The target is a C40 family peptidase from Streptomyces, possibly a single domain of it.

Target sequence: LGDDSSASGRAAAAFSAAQSKIGSPYVYGASGPSSYDCSGLTSWAYAQAGVSIPRTSEAQAGIGTRLTRSQLQVGDLVFFFNDLHHVGLYAGNGQILHAPRTGTVVRYESMDTIGGPFMFGVRV

Starting antibody Fv, with heavy and light chains each numbered sequentially: VH: QVKLVESGGGVVQPGRSLRLSCEASGFTFSNDMDHWVRQAPGKGLEWVAVIYDDLGSTYYADSVKGRFTISRDNSKNTVFMQMDSLRAEDTAVYYCHRFSVEDDEQFFYWGQGTLVTVSS VL: DIQMTQSPSTLSASVGDRVTITCRASQFDVGELAWYQQKPGKAPKLLIYKIDSLASGVPSRFSGSGSETHFTLTISSLQPDDVATYYCQESDHRGLTFGQGTKVEIK

All structures and binding changes here come from computer prediction, not from lab measurement.

## Variant 1: heavy CDR3 and light CDR1

Problem: What does heavy V101I + light G31I + light E32D do to the starting design?

Solution: Predicted binding is weaker. Light I31 packs against target Y26, Y28 and H85, which glycine hardly reached, and light D32 adds a hydrogen bond to target T102. However, heavy I101 loses valine's contact with target A30, and heavy N31 its hydrogen bond to target S31. These losses may outweigh the gains.

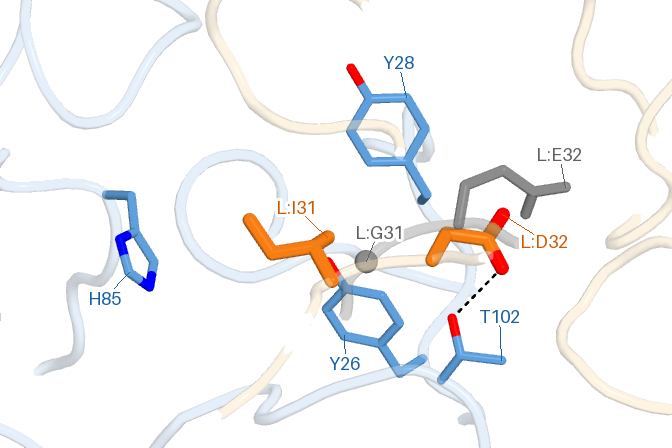
Light G31I + E32D near target Y26, Y28, H85 and T102, with old side chains gray, new ones orange and target residues blue. The close-ups each come from a single predicted structure, whose polar contacts are dashed; a bond that most other predictions lack is treated as absent in the text.

## Variant 2: heavy CDR2 and light CDR3

Problem: How does heavy Y52F + heavy Y59E + light S91I fare?

Solution: It is predicted to diminish binding. Heavy F52 still packs on target T56, and light I91 on target Y28. Heavy 59, though, trades a tyrosine that packed and hydrogen-bonded with target T56 for a negative charge near target E58, so repulsion plausibly contributes.

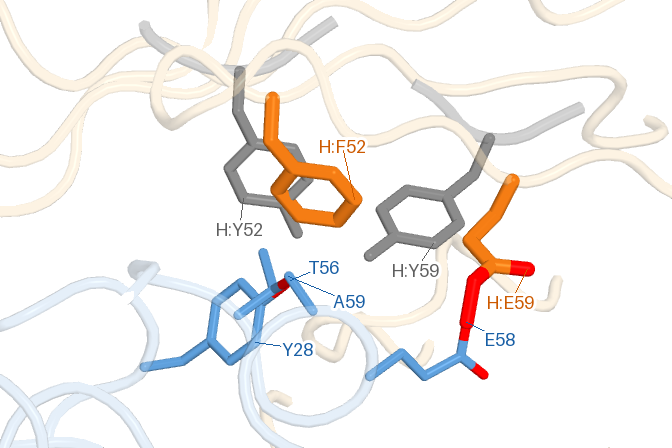
Heavy Y52F + Y59E with target Y28, T56, E58 and A59.

## Variant 3: light CDR1 and CDR3

Problem: What follows from light Q27N + light S91L + light H93N?

Solution: The complex is predicted to be greatly destabilized. Previously, light S91 sat against target Y28, light H93 against target E58, D83 and H85, and light Q27 grazed target H85. The variant cannot be placed reliably, so the cause stays open.

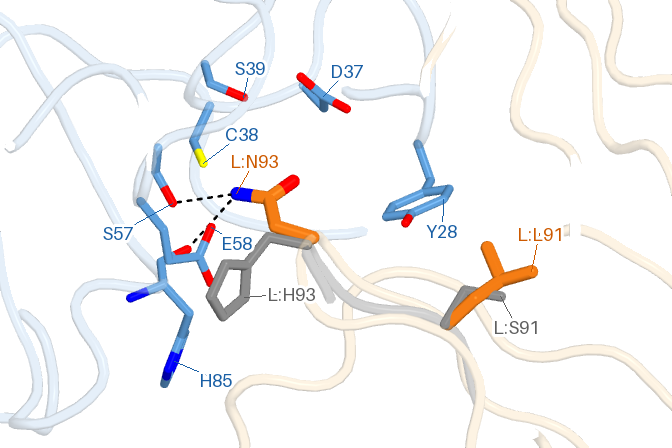
Light H93N + S91L with target Y28, S39, S57, E58 and H85.

## Variant 4: three amides

Problem: What happens with heavy D104Q + light H93N + light R94N?

Solution: Predicted binding is much weaker. Heavy D104 had hydrogen-bonded to target S34 and S35, and light R94 formed a salt bridge with target E58. Neutral amides cannot make that bridge, but without a trustworthy model of the complex, no replacement can be singled out.

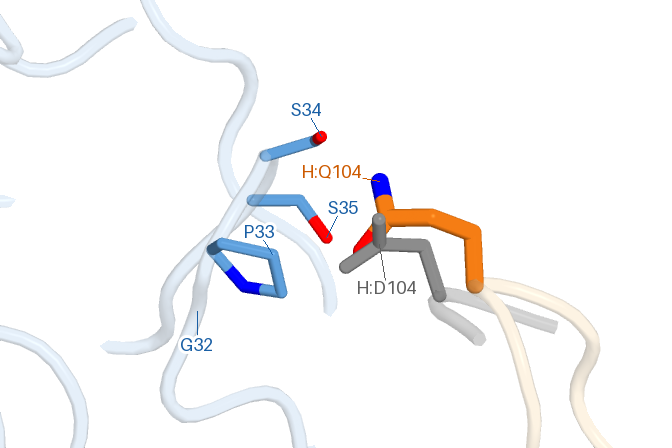
Heavy D104Q, laid onto the earlier design's pose, near target G32, P33, S34 and S35.

## Variant 5: heavy CDR3, light CDR2 and CDR3

Problem: How does heavy D104F + light I51T + light D92L compare?

Solution: It is predicted to diminish binding sharply, and its placement is uncertain. Phenylalanine's ring cannot reproduce heavy D104's hydrogen bonds to the target serines, which may matter. Light I51 had also packed on target T102, and light D92's backbone had bonded to target Y28.

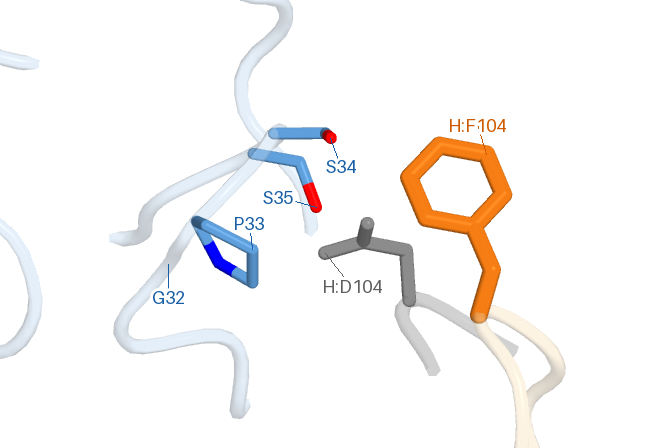
Heavy D104F, overlaid on the earlier design's pose, near target G32, P33, S34 and S35.

## Variant 6: both CDR3 loops

Problem: What is the effect of heavy F99E + heavy V101A + light D92Y?

Solution: The replacements are predicted to destabilize the complex severely, leaving no dependable binding geometry. Heavy F99 had packed on target Y28, and heavy V101 on target G29 and A30. A charge and a smaller side chain probably suit this nonpolar patch poorly.

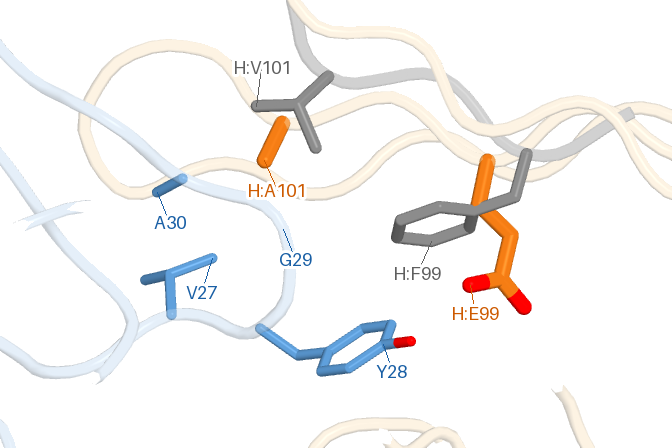
Heavy V101A + F99E with target V27, Y28, G29 and A30.

## Variant 7: light position 93

Problem: What does light H93E do alone?

Solution: It is predicted to boost binding, and becomes the current lead. Histidine lay against target E58, D83 and H85. Glutamate instead packs on target T56 and S57 and hydrogen-bonds to the backbone of target S57 and E58. Backbone NH groups at a helix's start suit a carboxylate, which may explain the gain despite the acidic neighbor.

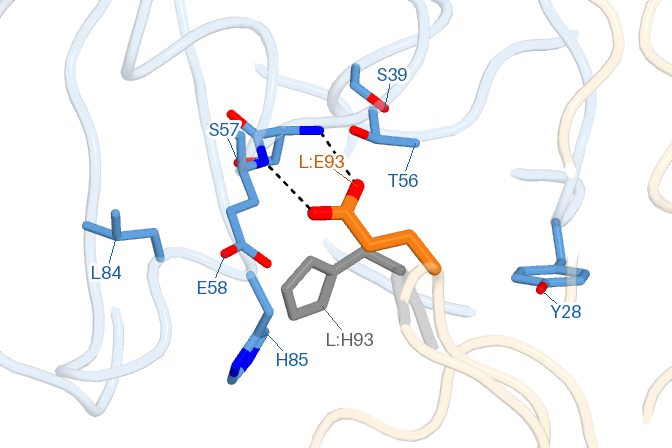
Light H93E with target T56, S57, E58, L84 and H85.

## Variant 8: heavy 103, light 92 and 93

Problem: How does the current lead respond to heavy D103N + light D92S + light E93H?

Solution: Predicted binding weakens. Light S92 keeps the backbone bond to target Y28, but heavy 103 releases target S34 and S35. Light H93 contacts target E58 and H85 while giving up glutamate's backbone bonds, a likely cost given variant 7.

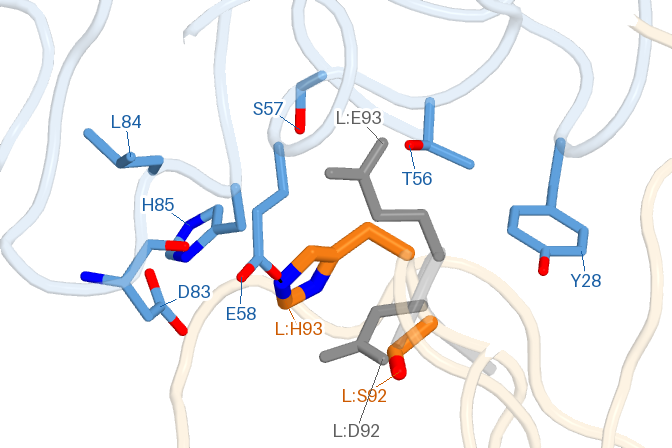
Light E93H + D92S with target Y28, T56, S57, E58 and H85.

## Variant 9: heavy 58 and 104, light 91

Problem: What comes of heavy T58K + heavy D104E + light S91A?

Solution: The set is predicted to stabilize the complex, and all three replacements join the current lead. Heavy E104 reaches target P25, where aspartate only brushed target V27 and S35. Light A91 packs on target Y28 as serine did, and heavy 58 makes no consistent contact. Light D29 loses target H85, so the contacts offer no clear explanation.

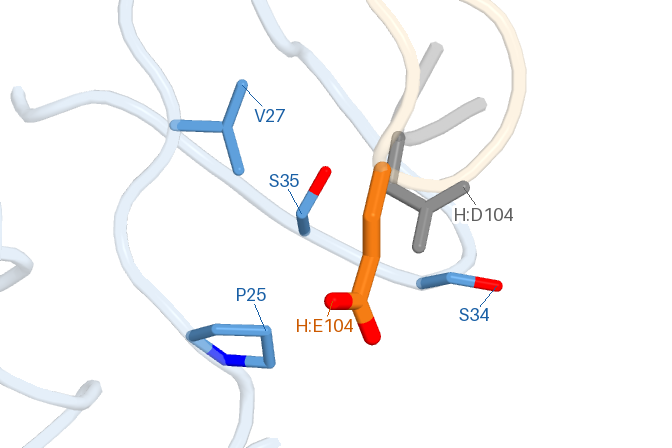
Heavy D104E with target P25, V27, S34 and S35.

## Variant 10: two glycines and a histidine

Problem: Where does heavy L55G + light A91G + light E93H leave the design?

Solution: Predicted binding is weaker. Heavy 55 stops packing on target I53 and P54, and light 91 nearly loses target Y28, as expected when side chains vanish. Light H93 again forfeits the backbone bonds to target S57 and E58.

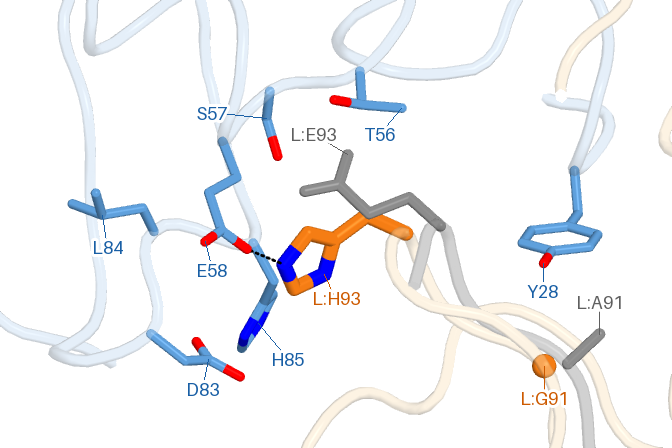
Light E93H + A91G with target Y28, T56, S57, E58 and H85.

## Variant 11: heavy CDR2 and CDR3

Problem: What about heavy Y52F + heavy L55Y + heavy D103T?

Solution: The combination is predicted to diminish binding. Heavy Y55 keeps leucine's packing and adds a hydrogen bond to target S52. But heavy F52 loses target R55, heavy T103 loses target S35, and heavy D54 and Y59 shed contacts with target R55 and T56. A loosened CDR2 may be responsible.

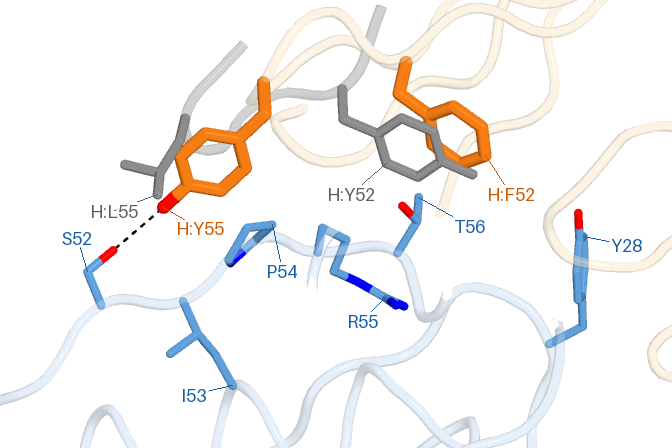
Heavy L55Y + Y52F with target S52, I53, P54, R55 and T56.

## Variant 12: heavy 56 and 104, light 29

Problem: What results from heavy G56I + heavy E104D + light D29I?

Solution: Predicted binding is stronger, making this the current lead. The replacements themselves touch little: heavy I56 grazes target P54, heavy D104 gives up target P25, and light I29 has no lasting contact. The benefit may be indirect, since heavy S57 gains a hydrogen bond to target T56, and heavy N31 to target G29's backbone.

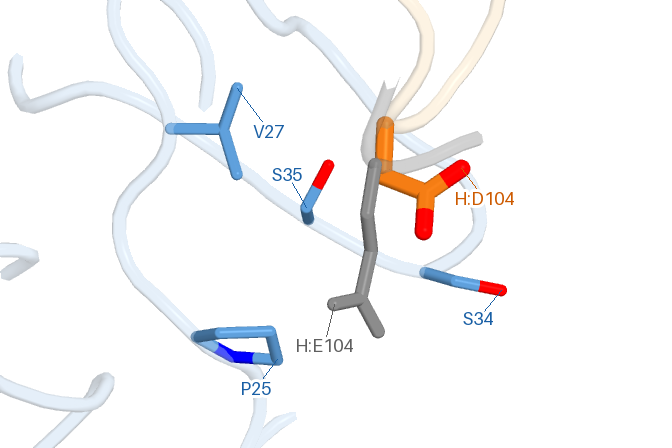
Heavy E104D with target P25, V27, S34 and S35.

## Variant 13: heavy 56 and 103, light 94

Problem: How does heavy I56L + heavy D103S + light R94P perform?

Solution: It is predicted to destabilize the complex. None of the new residues holds the target. Heavy 103 loses target P33, S34 and S35, and light 94 its salt bridges to target E58 and D83. Light D92 and E93 also lose hydrogen bonds, perhaps because proline reshapes their loop.

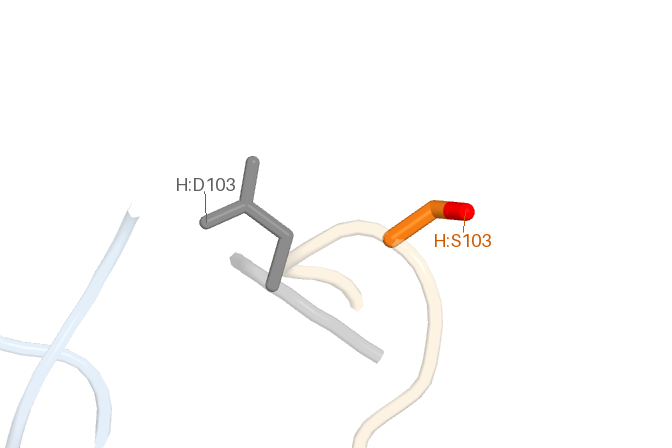
Heavy D103S, with the old binder laid onto the new pose and no target residue near enough to draw.

## Variant 14: heavy 57 and 59, light 94

Problem: What changes with heavy S57K + heavy Y59T + light R94K?

Solution: Predicted binding is weaker. Heavy K57 gains a salt bridge to target E58, but heavy 57 and 59 both let go of target T56. Light K94 merely packs on target D83, suggesting that positive charge alone cannot replace arginine's broad, forked tip.

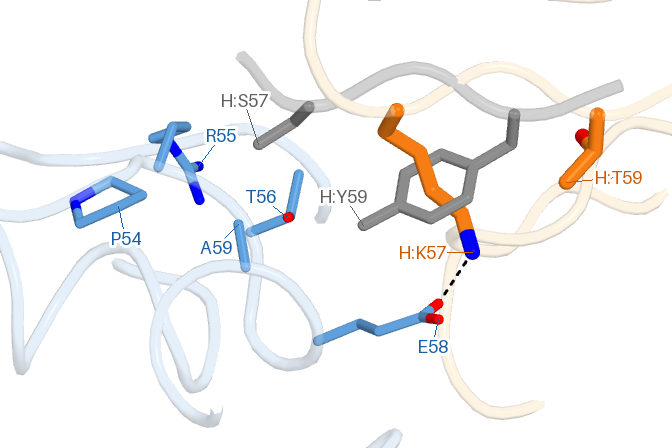
Heavy S57K + Y59T with target P54, R55, T56, E58 and A59.

## Variant 15: heavy position 103

Problem: What does heavy D103N do alone?

Solution: Predicted binding is essentially unchanged, and the current lead stays. Asparagine drops aspartate's contacts with target P33, S34 and S35, but heavy D104 picks up hydrogen bonds to target S34, apparently compensating.

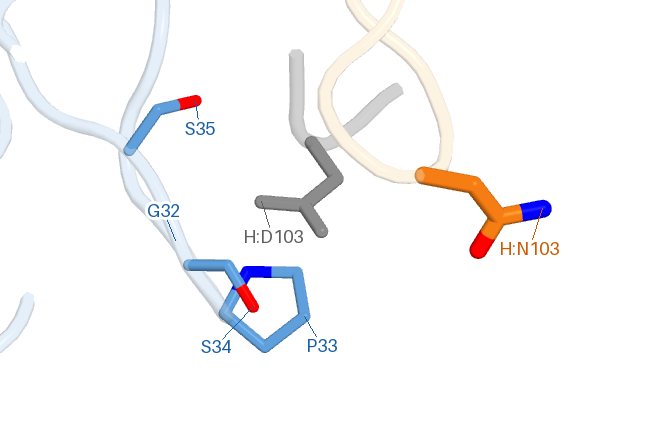
Heavy D103N with target G32, P33, S34 and S35.

## The resulting design

Variant 12 is the best overall, with a confidently modelled interface and far stronger predicted binding than the start. It carries heavy G56I + heavy T58K + light D29I + light S91A + light H93E.

Final sequence: VH: QVKLVESGGGVVQPGRSLRLSCEASGFTFSNDMDHWVRQAPGKGLEWVAVIYDDLISKYYADSVKGRFTISRDNSKNTVFMQMDSLRAEDTAVYYCHRFSVEDDEQFFYWGQGTLVTVSS VL: DIQMTQSPSTLSASVGDRVTITCRASQFIVGELAWYQQKPGKAPKLLIYKIDSLASGVPSRFSGSGSETHFTLTISSLQPDDVATYYCQEADERGLTFGQGTKVEIK

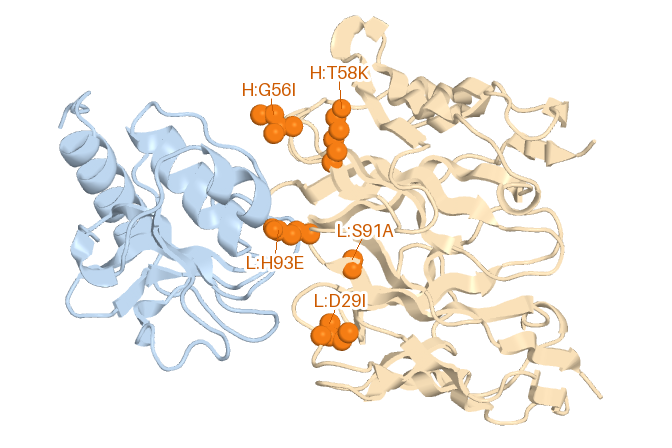
The final complex, with the target pale blue, the binder pale orange and changed side chains as orange spheres.

## What this target wants

The predictions favor enclosing target Y28 with heavy M33, F99 and Q106 and light E32, A91 and D92, while heavy V101 covers target G29 and A30. Light 91 seems to need a small side chain, though not glycine.

Around target R55 to E58, they favor heavy Y52, D54, S57 and Y59, which combine packing with hydrogen bonds. Light 93 prefers glutamate to histidine, the only gain traced to a single replacement, and arginine at light 94 pairs with target E58 and D83. Target S34 appears to want a nearby aspartate, at heavy 103 or 104.

The predictions disfavor an acid at heavy 59 or 99, bulk at light 91, and losing light R94, although these cautions all come from combined replacements.